Mutating a minibinder against an actinomycete flavodoxin-like domain

The target is a flavodoxin-like domain-containing protein from Actinomycetota, and the sequence used here may cover only one domain of it.

Target sequence: MNVVVVYESRTGTTREAAELIGGAARRAGADVHVFPIEHIELKPLAEADMVFVGSWVDGLFFFGQRPGGARKIWALPAIDRKRMSVFCTYAKNPGKTLRKMAGILEAKGAEVVEEQAFHRKRLDVGLDAYVADALAAVPVAGSGNRA

The binder is a helical miniprotein of 81 residues.

Starting sequence: MSEKVELLLEMVEEAKFLVPPEQRAGLIANFAKLLKKKGISKEDAKRIFKAMYEAAGNNKKDKSKILEAEKFALKEFYGEQ

This is the structural model for those sequences.
Amino acid sequence: MNVVVVYESRTGTTREAAELIGGAARRAGADVHVFPIEHIELKPLAEADMVFVGSWVDGLFFFGQRPGGARKIWALPAIDRKRMSVFCTYAKNPGKTLRKMAGILEAKGAEVVEEQAFHRKRLDVGLDAYVADALAAVPVAGSGNRA
Amino acid sequence: MSEKVELLLEMVEEAKFLVPPEQRAGLIANFAKLLKKKGISKEDAKRIFKAMYEAAGNNKKDKSKILEAEKFALKEFYGEQ
């Protein structure tokens, strides 16, 4: 199973979450690459069975939470029909950030299967379950009978 | 109006500022397929295409692609001529 984790990070918190997600996926037996969104390698991305996409919560004033670096998410290549999971890191309130990230990726043709917000001080809370659920959505290699 | 439709309308407004110009035609085409996949009603699909058309402003190329995608969606997904 090939896994790619892509992140947009302002202060390093989302990068740390991405590395933790990558570690959990490796412990589950996946072959994992972790990239900042601006340095994605196309071959690992094309080969991935699951792509995790993460960003930080960008709040315009006190409302309008959205993914940080949304332009870079819109610019992502080769995601048509790709299976994806989204995550974000937040300080106070993630708002609609995950649903906006999923909407962008779905508009580009992705199938988004899992979403998880992580509080910046508690990146471990819910992380293992999130990764397990995302990887469980990947078809078993060599299975000829899929629903 | 469903939460799905509200989110799609918000995304259309954001996209006019965020989508790289060279990717707009492909995104417009994929959006028609997205509406079918999400089970959006014909009435709501027309509202979303109208919002996309207005968001394109003076960009005639984008407007032409939006009208083409709407015509395709109405014909192929909703049974219109």

The site lies on the target's helical stretches from A70 to W74 and from R99 to K108, together with loop residues K96 and G109. All structures and binding outcomes here are computed predictions, not measurements. Every mutation is in the binder, and each mutant is compared with the running best. At first that is the starting design, which has no reliably modelled position on the target.

1. A15N+L18E is predicted to weaken binding. Both mutations replace nonpolar side chains in the binder's first helix with polar ones. Neither parent nor mutant docks convincingly, so there are no contacts to explain the loss.

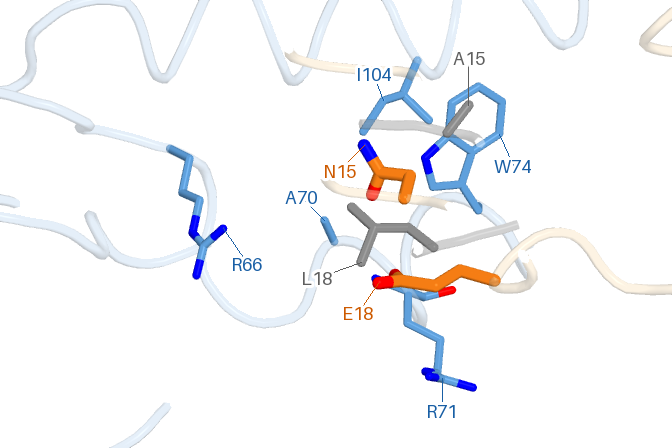
A15N and L18E near target R66, R71 and W74, with old side chains in gray, new ones in orange and target residues in blue. Only one of the repeated predictions is pictured each time, with dashes for its possible hydrogen bonds; the text goes by what most predictions agree on, which may be fewer bonds.

2. The E14A mutant is also expected to bind less well. It cuts a first-helix glutamate back to a methyl group, removing a negative charge. Again there is no dependable pose to interpret, and the starting design stays.

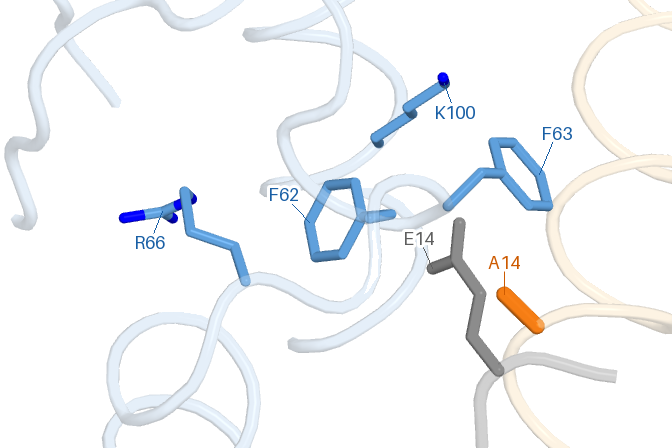
E14A with target F62, F63, R66 and K100.

3. The computed call for L7V is a gain. The binder now settles into a credible pose, with V7 in the first helix lying against target K96, R99 and K100. Lysine and arginine have long hydrocarbon stems beneath their charged tips, and a compact valine may nestle against these more easily than leucine. This becomes the running best.

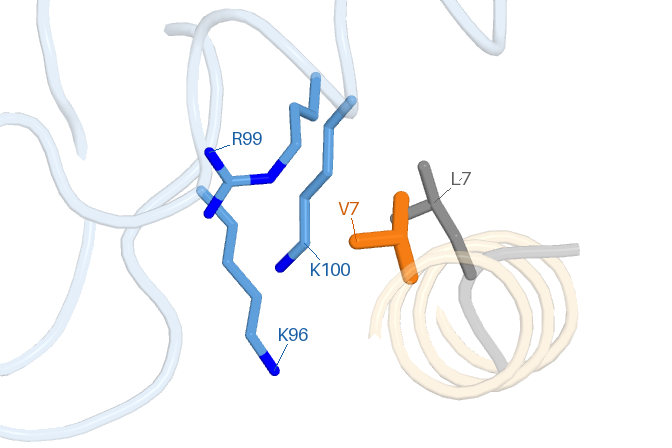
L7V with target K96, R99 and K100.

4. V7Q weakens predicted binding. The valine's packing against target K96, R99 and K100 gives way to an uncertain pose. Glutamine is longer and polar, and presumably a poor substitute against those stems. V7 stays.

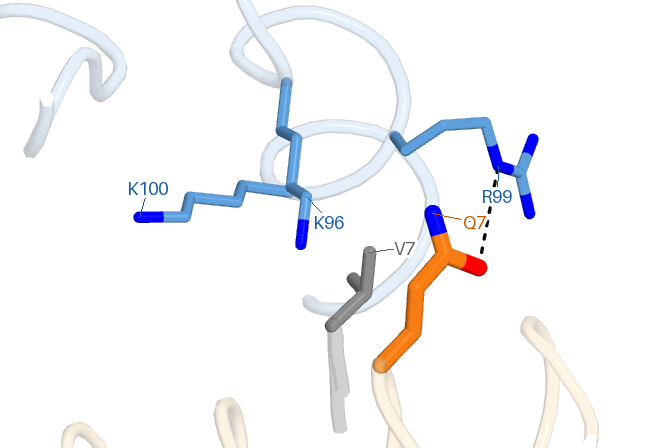
V7Q with target K96, R99 and K100.

5. The V7I+L34A mutant is modelled as binding far worse, and it no longer docks reliably. Isoleucine adds a carbon beside target K96, R99 and K100, while alanine removes most of a second-helix leucine that rested on target E106 and A107. Crowding at one spot or a hollow at the other could be responsible, and this pair cannot tell us which.

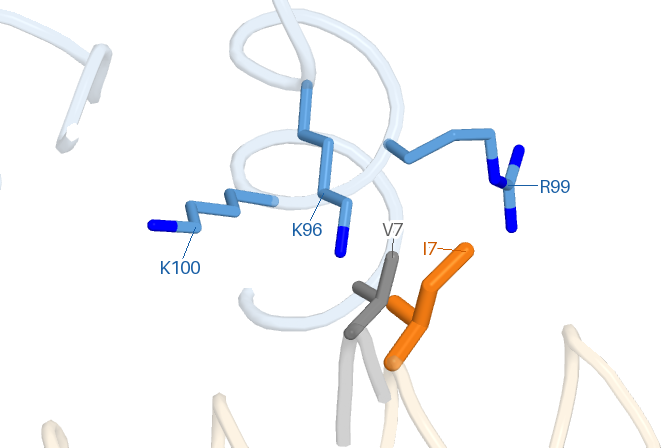
V7I with target K96, R99 and K100.

6. For E3V, the prediction is a large loss. Binder E3, near the start of the first helix, packed against target R99 and formed a salt bridge with it. Valine has neither the reach nor the charge, and the pose becomes uncertain, suggesting that this ion pair helps hold the helix in place.

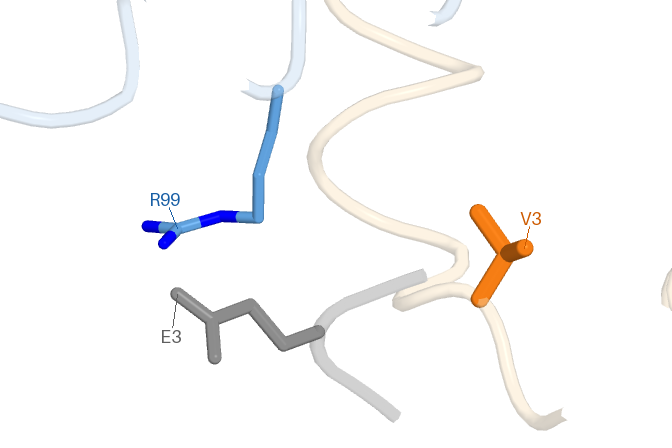
E3V with target R99, the mutant laid onto the earlier design's pose.

7. M11L+L18Y strengthens predicted binding. Binder L11 keeps the methionine's contacts with target G103 and I104 and also touches W74. Y18 lies against target R71 and W74 as the leucine did, but offers a ring, which generally suits arginine and tryptophan. Binder E14 now packs against and hydrogen-bonds to target W74, and binder E3 reaches target K96. In exchange, binder E10 stops packing on target K96 and K100, and binder Q23 loses its hydrogen bond to target K108. A closer fit around the tryptophan plausibly explains the gain, though neither mutation can take sole credit. Both are carried forward.

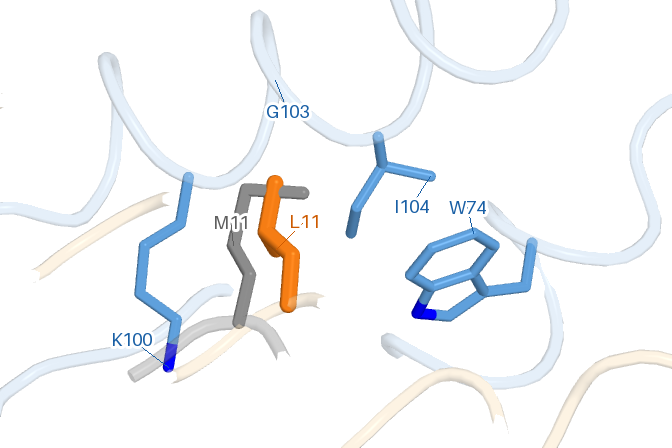
M11L with target W74, K100, G103 and I104.

8. The E3Q+Y18E mutant is expected to bind worse. Binder Q3 only grazes target R99, giving up the salt bridge and the packing on K96. Binder E18 pairs with target R66 and still touches R71, but leaves W74. Binder E14 also abandons the tryptophan for R66, and binder N30 stops packing on target A107. The new ion pair, even with binder E10 packing on target K96 and K100 again, apparently cannot repay these losses.

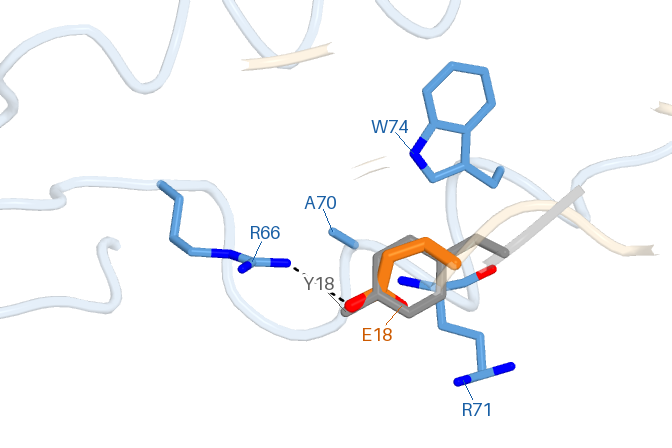
Y18E with target R66, A70, R71 and W74.

9. The computed call for A29K is a gain. Neither alanine nor lysine at this second-helix position makes a lasting contact with the target, so the interface does not explain it. An effect on the binder's own helix or surface charge is conceivable. K29 joins the running best.

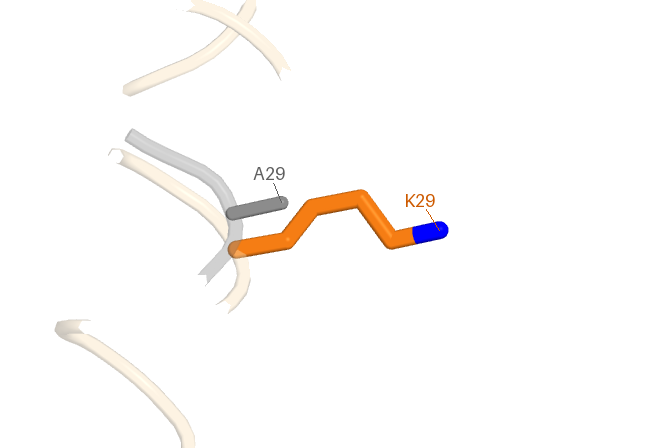
A29K, with no target residue close enough to be drawn.

10. V7L+K38F is predicted to weaken binding sharply. Binder L7 touches target R99 and K100 but no longer K96. In the second helix, F38 only brushes target E106, with which the lysine formed a salt bridge. Binder E3 also stops packing on target R99, and binder L11 on target I104, so both helices seem less well seated.

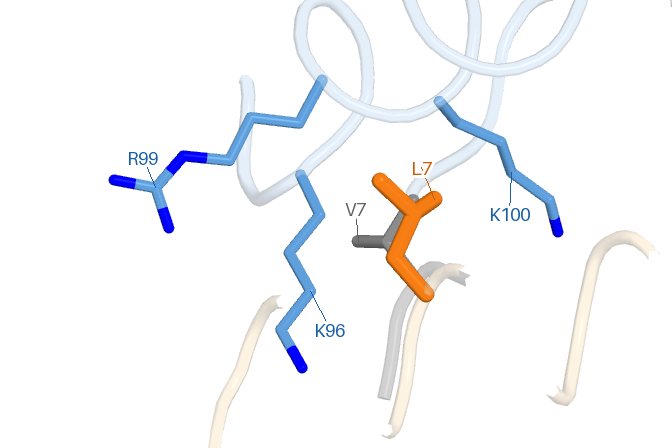
V7L with target K96, R99 and K100.

11. The V7L single mutant is modelled as binding worse, though less severely than that pair. Leucine again misses target K96. Binder E3 stops packing on target K96 and R99, and binder E6 loses its salt bridge to that lysine, although binder Q23 regains its hydrogen bond to target K108. The larger side chain probably nudges this end of the helix away. The comparison also suggests that K38F added harm of its own.

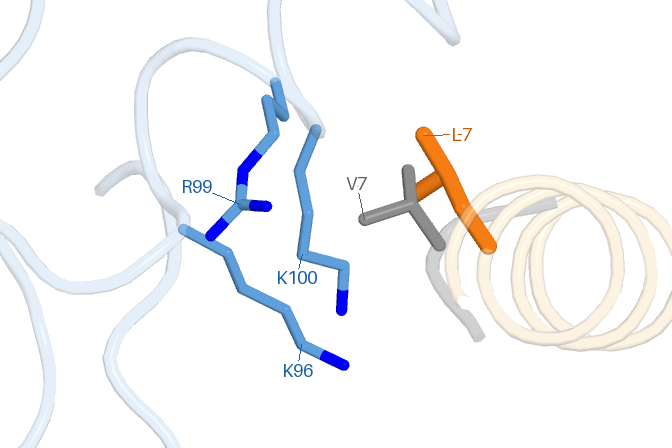
V7L as a single mutation, with target K96, R99 and K100.

12. For L11P+E14V, the prediction is a large loss, with no trustworthy pose. Binder L11 covered target W74, G103 and I104, while E14 hydrogen-bonded to target W74 and formed a salt bridge with K100. Valine can make neither polar interaction, and proline, lacking a backbone NH, is likely to distort the helix.

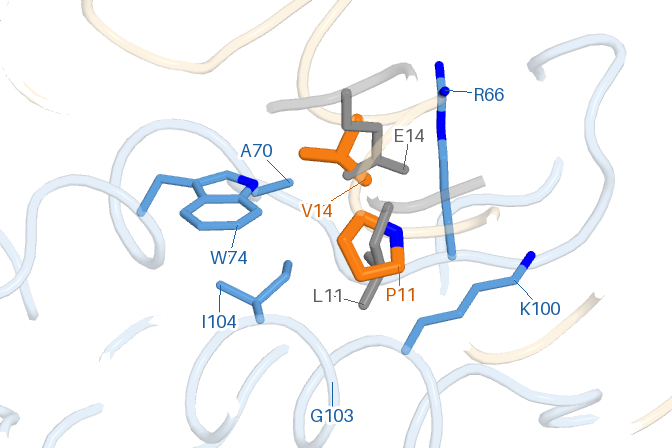
L11P and E14V with target W74, K100, G103 and I104.

13. L11H+E14L greatly weakens predicted binding, and the docking is again uncertain. Histidine brings a polar ring to the nonpolar patch at target G103 and I104, while leucine removes the carboxylate that served target W74 and K100. With no proline involved, this points to side-chain chemistry mattering at one or both positions.

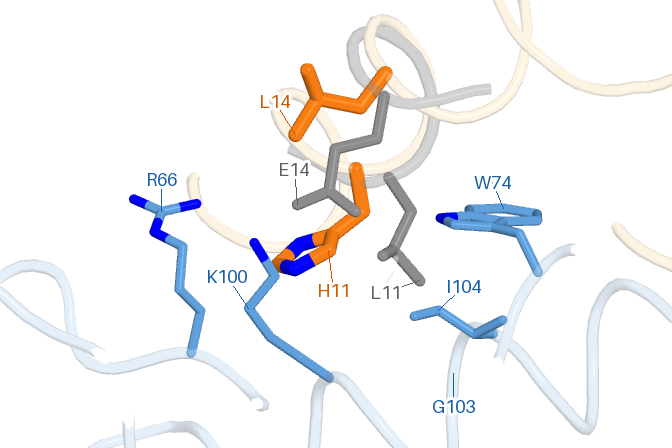
L11H and E14L with target W74, K100, G103 and I104, the mutant laid onto the earlier design's pose.

14. The E3L+E10Q mutant is expected to bind far worse. Binder L3 still touches target K96 but loses R99. Binder Q10 trades the glutamate's salt bridges with target K96 and K100 for a hydrogen bond to K100, and binder E14 loses its own ion pair with that lysine. Some contact survives, but this basic patch appears to need opposing charge as well.

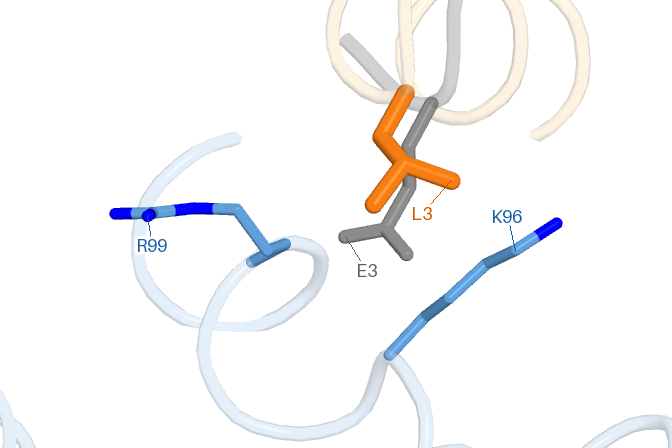
E3L with target K96 and R99.

15. The computed call for V7D+L27I is a loss. Binder D7 forms a salt bridge with target R99 but stops packing on K96 and K100. Binder E3 and E6 let go of target K96, and binder E14 loses its salt bridge to target K100. In the second helix, I27 keeps target W74 but exchanges A107 for K108. New contacts from binder P20 to target A75 and binder Q23 to target K108 do not compensate. The acid may disturb a well-arranged set of charges, though L27I could share the blame.

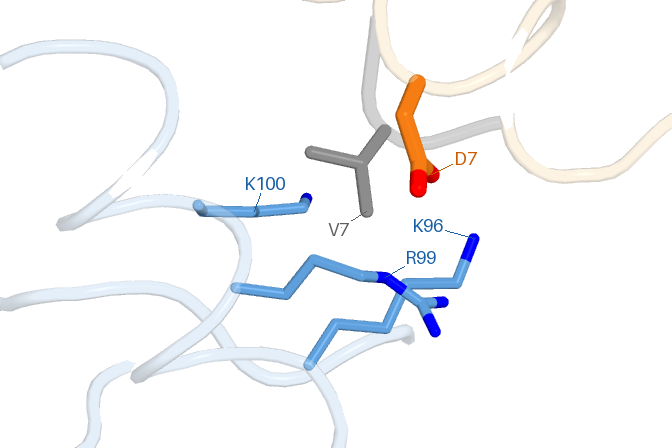
V7D with target K96, R99 and K100.

16. V7F+K38F is predicted to weaken binding sharply. Binder F7 lies on target R99 and K100 and extends to G103, but loses K96, as do binder E3 and E6. Binder L11 comes off target I104, and F38 again forfeits the salt bridge to target E106. This resembles V7L+K38F, and fits the idea that bulk at position 7 shifts the helix.

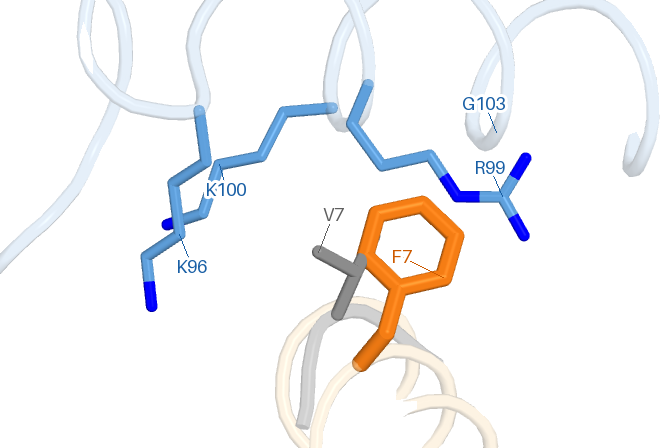
V7F with target K96, R99, K100 and G103.

17. The A15Q+Y18K mutant is modelled as binding far worse, and it has no reliable pose. Binder A15 sat against target W74, and Y18 against target R71 and W74. Glutamine may crowd the tryptophan, while lysine replaces a ring with a positive charge beside an arginine. Either could unseat this end of the first helix.

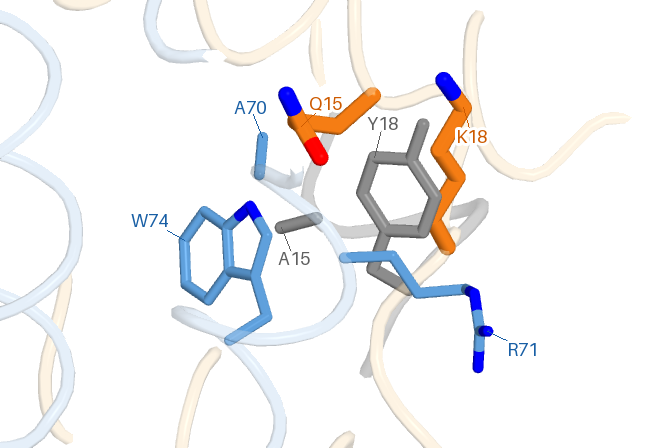
A15Q and Y18K with target A70, R71 and W74.

18. For Q23E+L35I, the prediction is a gain. Both positions are in the second helix. Binder residue 23 only skims target K108 before and after, and residue 35 has no persistent target contact in either form. A glutamate near that lysine could add some attraction, but the contacts do not account for the result. Both mutations enter the running best.

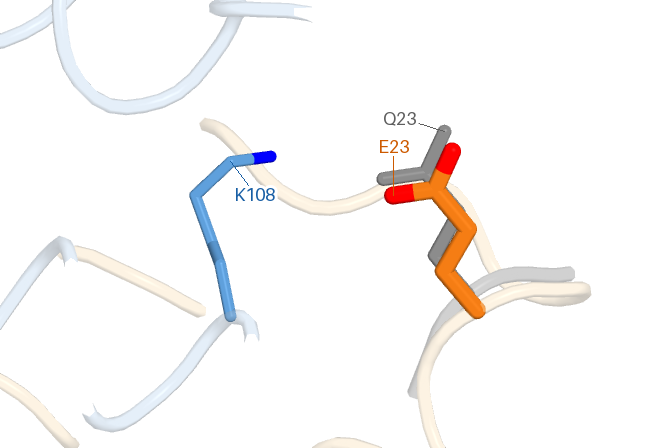
Q23E with target K108.

19. L27M+K38F greatly weakens predicted binding. Binder M27 keeps the leucine's contacts with target W74 and A107, whereas F38 loses touch with the target. Binder K37 gains packing on target E106, but that does not rescue the mutant. Losing the K38 salt bridge is the likelier cause, since every mutant carrying K38F fares much worse, although that mutation is never tested alone.

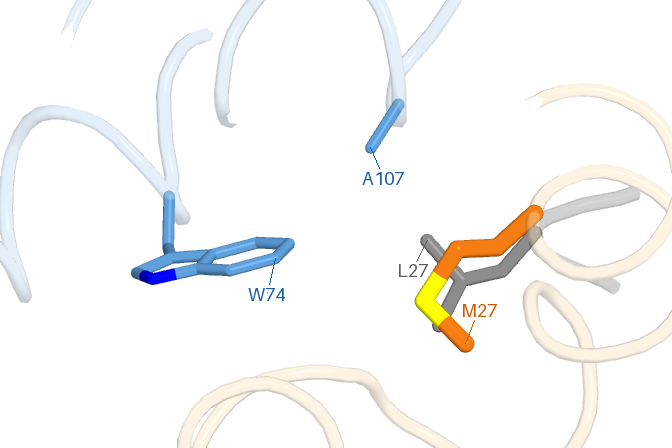
L27M with target W74 and A107.

The best design overall is mutant 18, which carries L7V+M11L+L18Y+Q23E+A29K+L35I. It has a confidently modelled interface and is predicted to bind far better than the start.

Final sequence: MSEKVEVLLELVEEAKFYVPPEERAGLIKNFAKLIKKKGISKEDAKRIFKAMYEAAGNNKKDKSKILEAEKFALKEFYGEQ

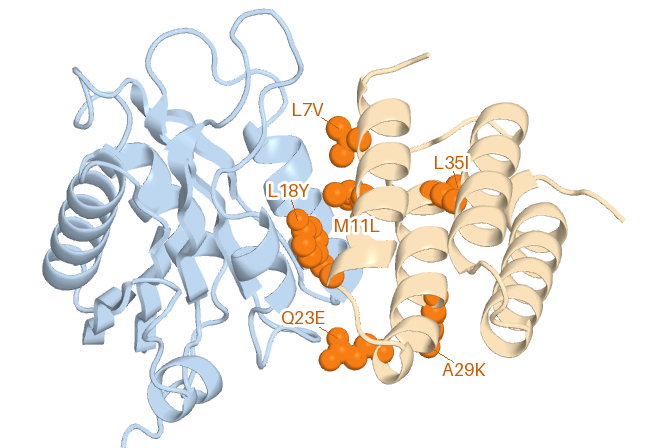
The final complex, with the target in pale blue, the binder in pale orange and the side chains that differ from the start as orange spheres.

The predictions favor a binder that meets the target's K96, R99 and K100 with acids surrounding a small nonpolar residue. Binder E3, E6, E10 and E14 supply the charge, and V7 rests on the hydrocarbon stems. Valine fares better there than leucine or glutamine, while isoleucine, aspartate and phenylalanine appear only in unsuccessful pairs.

Around target W74, the models prefer mostly nonpolar cover. Binder L11 spans that ring, G103 and I104, A15 and V19 sit against it, and Y18 links it to target R71, with E14 providing a hydrogen bond. On the second helix, binder L27, N30, F31 and L34 gather on target A107, with N30 hydrogen-bonding to its backbone, while binder K37 and K38 pair with target E106.

The changes to avoid, on these predictions, are neutralizing the first-helix acids, adding bulk or polarity at position 7, and replacing K38 with an aromatic. Proline or histidine at 11, larger polar residues at 15 and charges at 18 also look unfavorable, though that evidence comes entirely from paired mutations.